# Side-chain swaps in a minibinder against an HTH arsR-type domain-containing protein

The target is an HTH arsR-type domain-containing protein from the Terrabacteria group.

Target sequence: MDTDTGYIAAGELLKALAAPLRIGIVTELAAGPRCVHELVDALGAPQPLISQHLRVLRGANVVHGARRGREIAYSLTDDHIARIVADAVSHATEGSSHPARVGS

Starting binder sequence: PSEEAKKEIEKIIKEFAEKYGVSYSFVKQYVEVYLEQIINEGVSAESLAKKFVEDLPDYGHEPIENVKFESDEELIEAFKELLERGARILQ

The predicted pose of the binder on its target:
């Protein structure tokens, strides 16, 4: 078993995900393909920053761009990436939110 | 940055947008982000200008269809010059 290769690959994936805006982009793309202007609107960040982070995600094979009419639509390469990010967000917010139950 | 520098930057953005038929707000977003990278991080204006032109399809613009230039290389050089002028104004 080539465990060192697996650890290296997982480390590179986690490095590519290690920015709040990249977490946000992956979260948006988990719901389906998006064009850059849709990511700009959803995340409230200027397009040059979104495009910069998409280049990082593309270089790490986390996202894929394909032409759709006049635009480029981005999507996740693998559903596992969406689950990893969702679990990380879920875990990180676990201790800071505690829904109060209100009786009716 | 002084009020005079801000006005001068806005003027060169407006001139570029009008000349090449590209949205003022789109150009302004790029200039503001890219000038910070040039001044504070030493990133080359040429590399950033190439990324500006690469990003045009993502915004639904077709530079050849709607603009007054013949090639991506012309637009790259024009935007590079805009960034270099902006950096000089802010120094």
């Amino acid at each position: 078993m080539d465990t060192d290769t697996g650890y290296i690959a997982a480390g590179e994936l986690l490095k590519a995900l290690a920015a709040p805006l990249r977490i946000g982009i992956v979260t948006e793309l988990a719901a389906g393909p998006r064009c850059v202007h849709e990511l700009v609107d959803a995340l409230g960040a200027p397009q040059p920053l979104i495009s910069q982070h998409l280049r990082v995600l593309r270089g790490a094979n986390v996202v894929h761009g394909a032409r759709r009419g006049r635009e480029i639509a981005y999507s996740l390469t693998d559903d596992h990436i969406a689950r990893i990010v969702a679990d990380a967000v879920s875990h990180a917010t676990e201790g800071s939110s505690h829904p109060a139950r209100v009786g009716s | 940055p002084s009020e005079e520098a801000k006005k001068e930057i806005e003027k060169i953005i407006k001139e570029f947008a009008e000349k090449y038929g590209v949205s003022y707000s789109f150009v302004k977003q790029y200039v503001e982000v890219y000038l910070e990278q040039i001044i504070n991080e030493g990133v080359s204006a040429e590399s950033l200008a190439k990324k500006f032109v690469e990003d045009l399809p993502d915004y639904g613009h077709e530079p050849i269809e709607n603009v007054k230039f013949e090639s991506d290389e012309e637009l790259i050089e024009a935007f590079k010059e805009l960034l270099e002028r902006g950096a000089r104004i802010l120094q």

Every structure and every change in binding described here is a computed prediction rather than a measurement.

## Round 1: D58G and E62Y

Making the swaps D58G and E62Y in the starting binder is computed to be strongly unfavorable. Both lie in the loop after binder helix 3, where Asp58 rests against target Val36 and Glu62 has no lasting contact with the target. The variant cannot be placed reliably on the target, so its contacts are unknown. Glycine removes a side chain and may loosen the loop, but its effect cannot be separated from that of the tyrosine. The starting design remains the parent sequence, on which the next swaps are made.

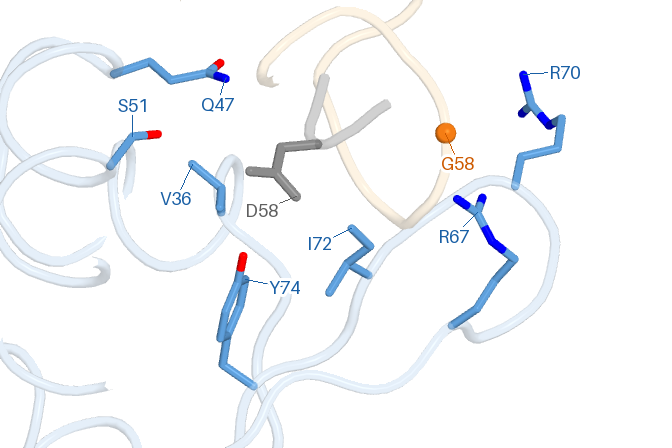
D58G laid onto the earlier design's pose near target Val36, Arg67, Arg70 and Ile72, with the old side chain gray, the new residue orange and target residues blue. These views use one predicted model apiece and draw its polar contacts as dashes; the discussion ignores those that don't recur across predictions.

## Round 2: F26K, K51E and H61P

With F26K, K51E and H61P, predicted binding is greatly improved. On binder helix 3, Lys51 lies against target Arg55, putting two positive charges close together. Glu51 keeps the packing, forms a salt bridge with that arginine and hydrogen-bonds to target Gln52. Binder Glu54 and Asp55 already pair with Arg55, so the swap extends an acidic patch.

On helix 2, Lys26 replaces the packing of Phe26 against target Gln47 with a hydrogen bond. In the loop, Pro61 grazes target Glu71, whereas His61 has no regular partner. Elsewhere, target Gln47 gains a hydrogen bond to the backbone of binder Asp58 and loses its packing with binder Tyr30. The charge reversal is an appealing explanation, though this round does not isolate it. All three swaps enter the parent sequence.

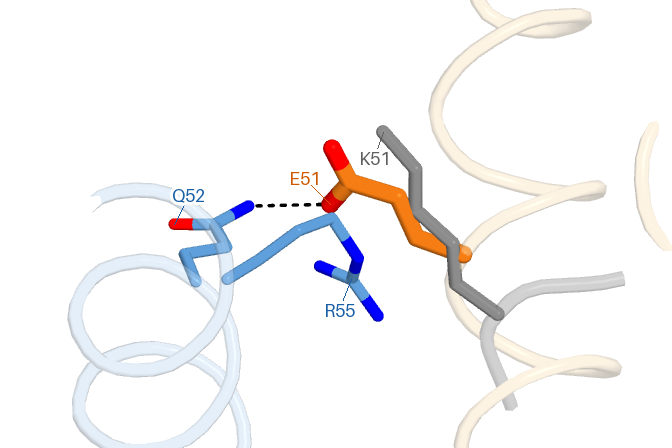
K51E with target Gln52 and Arg55.

## Round 3: Y34F and Y59E

The pair Y34F and Y59E is computed to be favorable. Tyr34, on binder helix 2, only brushes target Pro48 and Gln52. Phe34, lacking the hydroxyl, settles against Pro48, whose nonpolar ring suits an aromatic partner. In the binder loop, the packing of Tyr59 against target Gln47 gives way to a hydrogen bond between the backbones of Glu59 and target Arg70.

The loop appears to shift. Binder Asp58 leaves target Val36, Gln47 and Tyr74 and gains contact with Glu71, while the backbone of binder Pro57 hydrogen-bonds to target Arg67. Either the helix or the loop could supply the gain, and both swaps are carried forward.

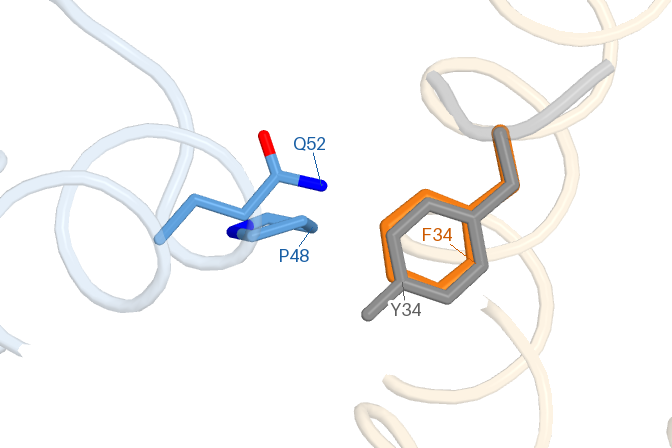
Y34F with target Pro48 and Gln52.

## Round 4: V43K and N66E

Adding V43K and N66E improves predicted binding. Neither of these binder loop positions touches the target consistently in the parent sequence. Afterward, Lys43 just reaches target Gln52 and Glu66 still has no partner, so the contacts do not explain the gain. Both swaps join the parent sequence.

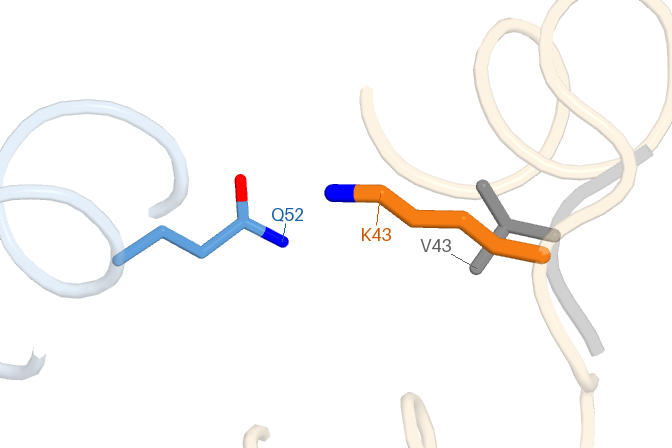
V43K with target Gln52.

## Round 5: S25G and E62D

After S25G and E62D, predicted binding is essentially unchanged. Binder position 25, on helix 2, and position 62, in the loop, make no lasting target contact before or after. Glycine often destabilizes a helix, but no net cost appears here. Neither swap is kept.

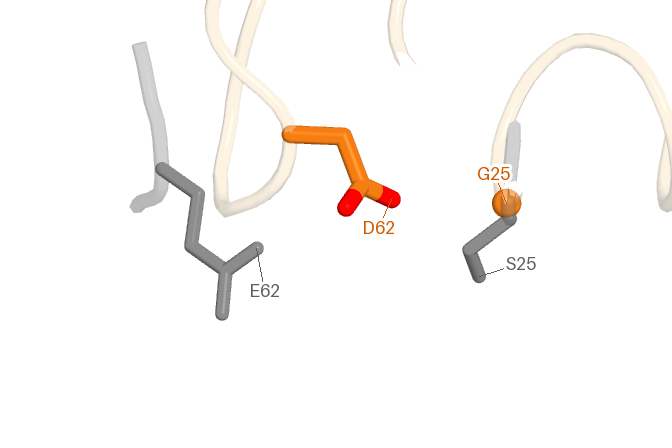
E62D and S25G, with no target residue near enough to draw.

## Round 6: K26F, D58N and E62D

Together, K26F, D58N and E62D reduce predicted binding. In the parent sequence, Asp58 lies against target Glu71 and Ile72 and hydrogen-bonds to the Ile72 backbone. The neutral Asn58 still touches Ile72 but bonds to target Arg67 instead. Binder residue 26 only skims target Gln47 in either form, and binder Gln29 loses contact with target Pro46.

Binder Asp62 gains packing and a salt bridge with target Arg70, a reminder that one attractive new contact need not make a better design. The parent sequence stands.

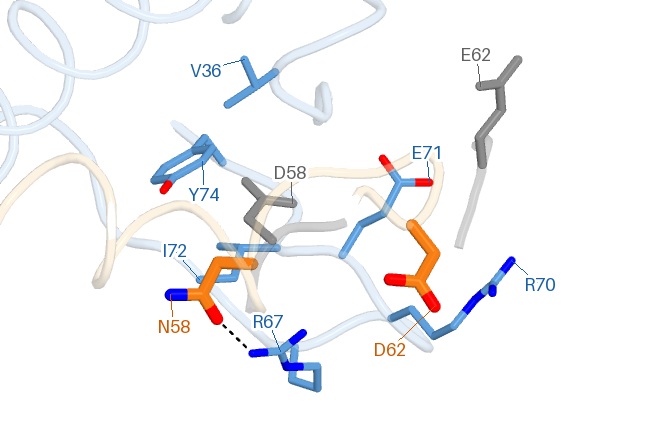
D58N and E62D near target Arg67, Arg70, Glu71 and Ile72.

## Round 7: S25G and K26F

Combining S25G with K26F is computed to be unfavorable. Little changes at these helix 2 sites: residue 25 stays clear of the target, and residue 26 still grazes target Gln47. The losses lie elsewhere. Binder Gln29 leaves target Pro46, and the hydrogen bonds from binder Pro57 to target Arg67 and from binder Asp58 to target Ile72 disappear. Because S25G is tolerated in round 5, K26F is the likelier cause, perhaps by altering how the binder sits. Both swaps are dropped.

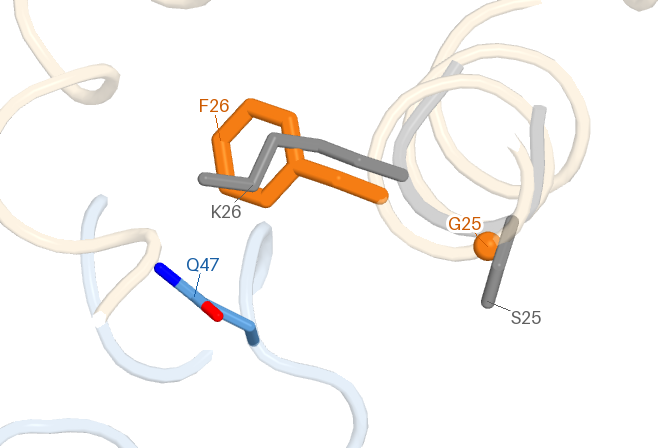
K26F and S25G with target Gln47.

## Round 8: S25G and P57N

The swaps S25G and P57N leave predicted binding about the same. Binder Gly25 again has no partner, and Asn57 only brushes target Arg67, to which the Pro57 backbone is hydrogen-bonded in the parent sequence. The backbone of binder Asp58 takes over that role, and binder Tyr30 and Glu59 gain hydrogen bonds to target Gln47. Meanwhile, binder Gln29 and Asp58 lose their bonds to the target backbone. Gains and losses plausibly cancel, and the parent sequence is retained.

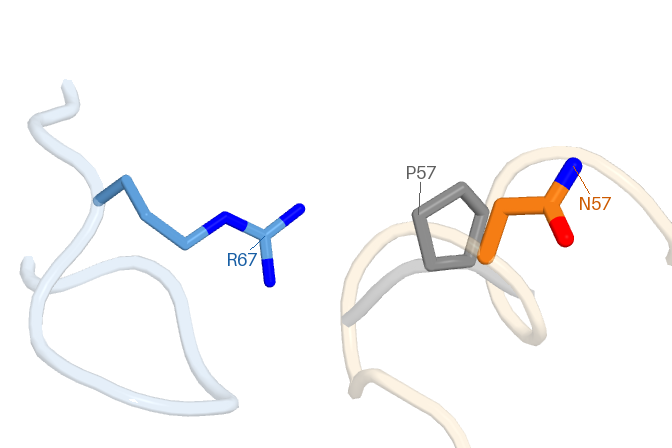
P57N with target Arg67.

## Round 9: D58L, G60S and P63A

With the loop swaps D58L, G60S and P63A, predicted binding is sharply reduced. The Leu58 side chain cannot reproduce the aspartate's hydrogen bond to target Ile72 and makes only glancing contacts. Ala63 loses the packing of Pro63 against target Arg70. Ser60 hydrogen-bonds to target Gln47, whereas Gly60 lightly touches target His37, Arg70 and Glu71.

Binder Lys26 and Glu59 gain contacts, but Gln29 loses its hold on target Pro46 and the Gln47 backbone, and Glu51 loses its salt bridge to target Arg55. Replacing a glycine and a proline may reshape the loop, so the loss cannot be assigned to Leu58 alone. None of the swaps is kept.

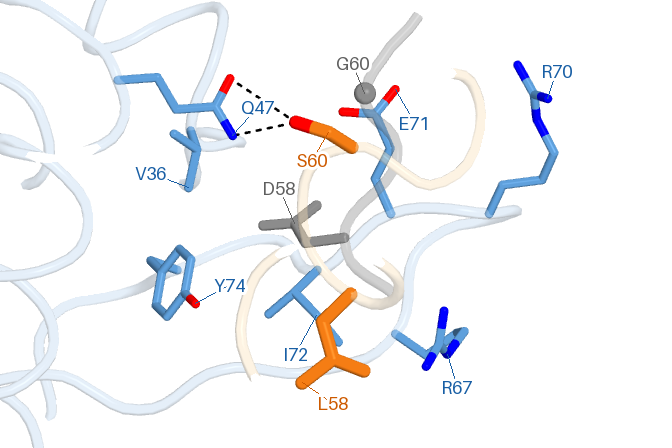
D58L and G60S near target Gln47, Arg67, Glu71 and Ile72.

## Round 10: E3P and I9V

Introducing E3P and I9V is computed to be roughly neutral. Both sit on binder helix 1, and neither engages the target before or after. Proline is often tolerated at the start of a helix, which may explain its lack of effect. The parent sequence stays as it is.

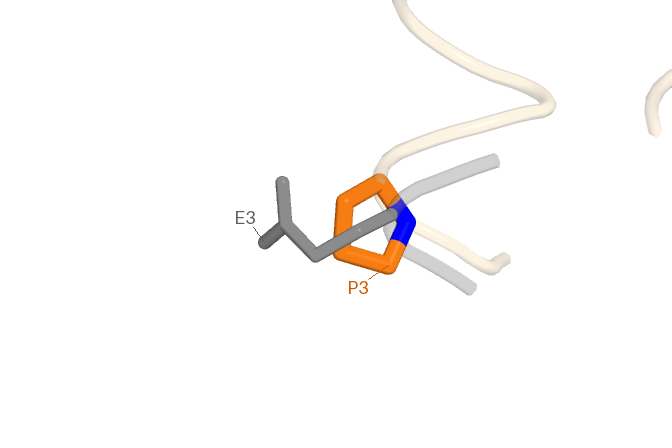
E3P, with no target residue close enough to show.

## Round 11: S23D and K26F

When S23D accompanies K26F, predicted binding is reduced. Binder loop position 23 has no regular target contact in either form, and residue 26 remains at the edge of target Gln47. The same contacts with target Pro46, Arg67 and Ile72 vanish as in round 7. A new salt bridge from binder Asp58 to target Arg67, and hydrogen bonds from binder Glu59 to target Gln47 and Ser51, apparently do not compensate. The repeated pattern points to K26F, and neither swap is adopted.

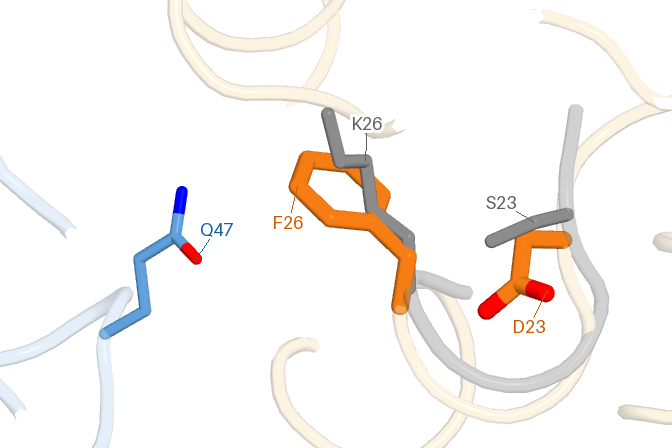
K26F and S23D with target Gln47.

## Round 12: E51P, E54R and D58T

The set E51P, E54R and D58T is computed to be highly unfavorable. In the parent sequence, Glu51 and Glu54 both form salt bridges with target Arg55, and Asp58 bonds to target Ile72. No dependable complex emerges for the variant, so any explanation rests on chemistry. Proline may distort helix 3, Arg54 would face a like charge, and Thr58 lacks the aspartate's carboxylate. All three swaps are discarded.

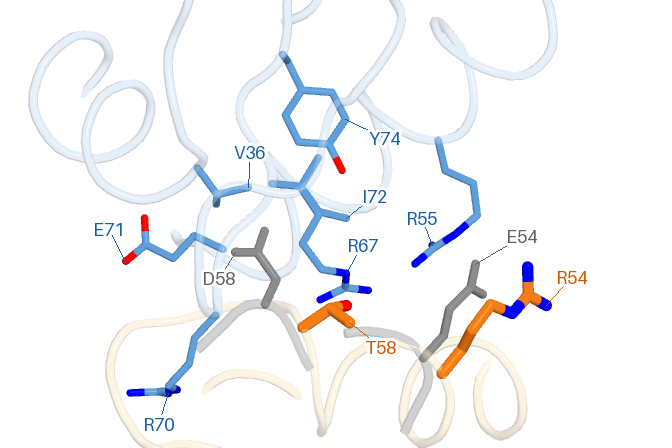
D58T and E54R near target Arg55, Glu71 and Ile72.

## Round 13: F34M and E59H

Swapping in F34M and E59H greatly reduces predicted binding. Binder Met34 gives up the aromatic packing against target Pro48 and merely grazes target Gln52. Binder His59 keeps neither the packing nor the backbone hydrogen bond that Glu59 makes with target Arg70. Although that bond involves no side chain, an acidic residue may help position the loop beside the arginine. Either loss could matter, and the parent sequence is retained.

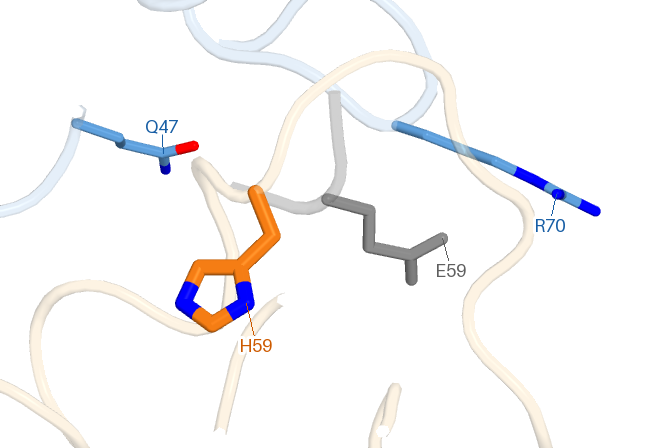
E59H with target Gln47 and Arg70.

## Round 14: Y30A and D58L

For Y30A with D58L, the computed effect is strongly unfavorable. In the parent sequence, Tyr30 on helix 2 rests against target Pro48, while Asp58 engages target Glu71 and Ile72. The variant's position on the target is uncertain. Alanine is probably too small to replace the ring, and leucine again removes a hydrogen-bonding side chain, so two parts of the interface may suffer at once. Neither swap is carried forward.

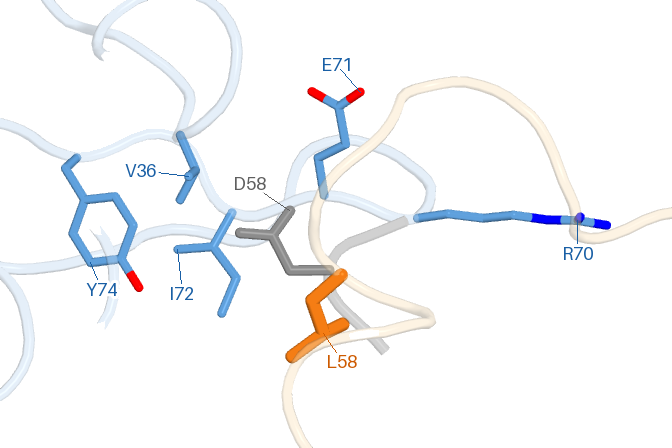
D58L near target Val36, Glu71 and Ile72.

## Round 15: V33E and E59I

With V33E and E59I, predicted binding is much reduced. Binder Val33, on helix 2, normally nestles against target Pro46 and Pro48, and binder Glu59 lies along target Arg70. The variant yields no trustworthy bound arrangement. Burying a charge against nonpolar proline rings would probably be costly, and the branched isoleucine may disturb the loop, but these effects are not separated. The parent sequence stands.

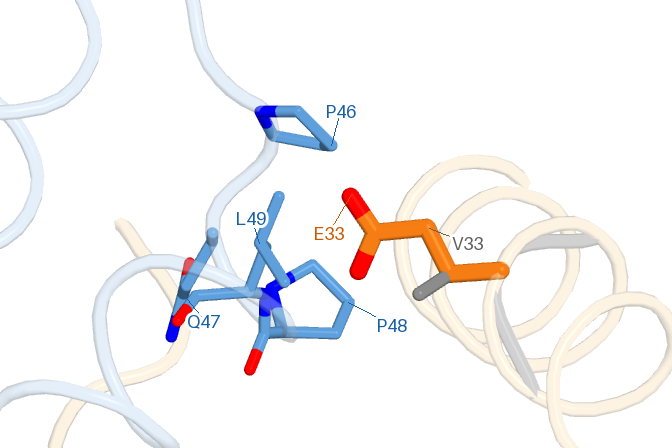
V33E laid onto the earlier design's pose, with target Pro46, Gln47, Pro48 and Leu49.

## Round 16: Q29D and F34N

The helix 2 swaps Q29D and F34N are computed to be unfavorable. Binder Gln29 touches target Pro46 and Pro48 and hydrogen-bonds to the Gln47 backbone, whereas the shorter Asp29 keeps only the Pro48 contact. Small, polar Asn34 leaves Pro48 and only brushes target Gln52. Binder Glu51 also loses its salt bridge to target Arg55. Poorer coverage of the prolines is a plausible cause, and the swaps are not kept.

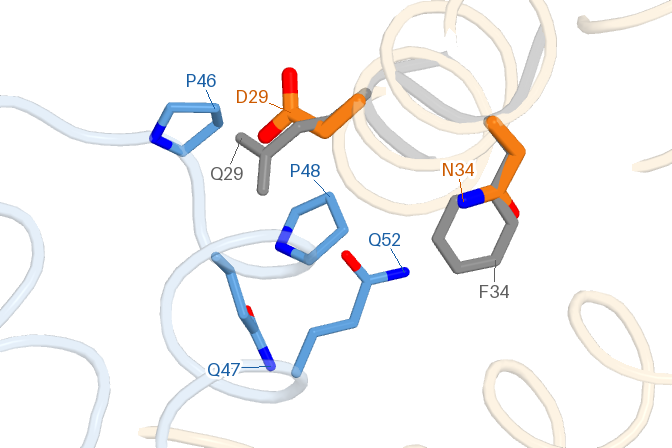
Q29D and F34N with target Pro46, Gln47, Pro48 and Gln52.

## The resulting design

The best design is the parent sequence established in round 4. It carries F26K, Y34F, V43K, K51E, Y59E, H61P and N66E. Its predicted binding is greatly improved over the start, and its interface is modelled with confidence.

Final binder sequence: PSEEAKKEIEKIIKEFAEKYGVSYSKVKQYVEVFLEQIINEGKSAESLAKEFVEDLPDEGPEPIEEVKFESDEELIEAFKELLERGARILQ

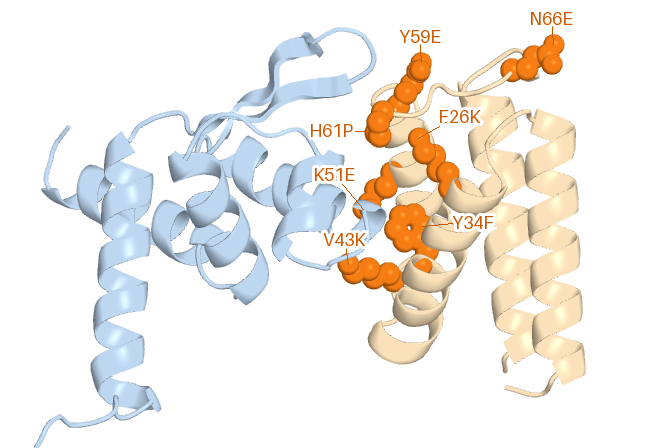
The final complex, with the target pale blue, the binder pale orange and side chains that differ from the start as orange spheres.

## What this target wants from a binder

Because the swaps come in groups, preferences at single positions are inferences. Around target Pro46 and Pro48, the predictions favor a largely nonpolar face on binder helix 2, with aromatic rings at positions 30 and 34 and valine at 33. Polar binder residues flank this face: Gln29 reaches the backbone of target Gln47, and Gln37 bonds to target Gln52. Lysine is favored over phenylalanine at binder position 26, despite its slight contact.

Around target Arg55, the predictions favor acidic side chains at binder positions 51, 54 and 55. Along target Arg67 and Arg70 to Ile72, they favor a binder loop with Asp58 and Glu59, in which Pro61 and Pro63 also rest against target His37 and Arg70, respectively.

The changes to avoid, judging by the predictions, are smaller or charged residues facing the target prolines, proline or positive charge in the acidic patch, and replacement of binder Asp58 or Glu59. Every variant lacking Asp58 has reduced predicted binding, though always in the company of other swaps.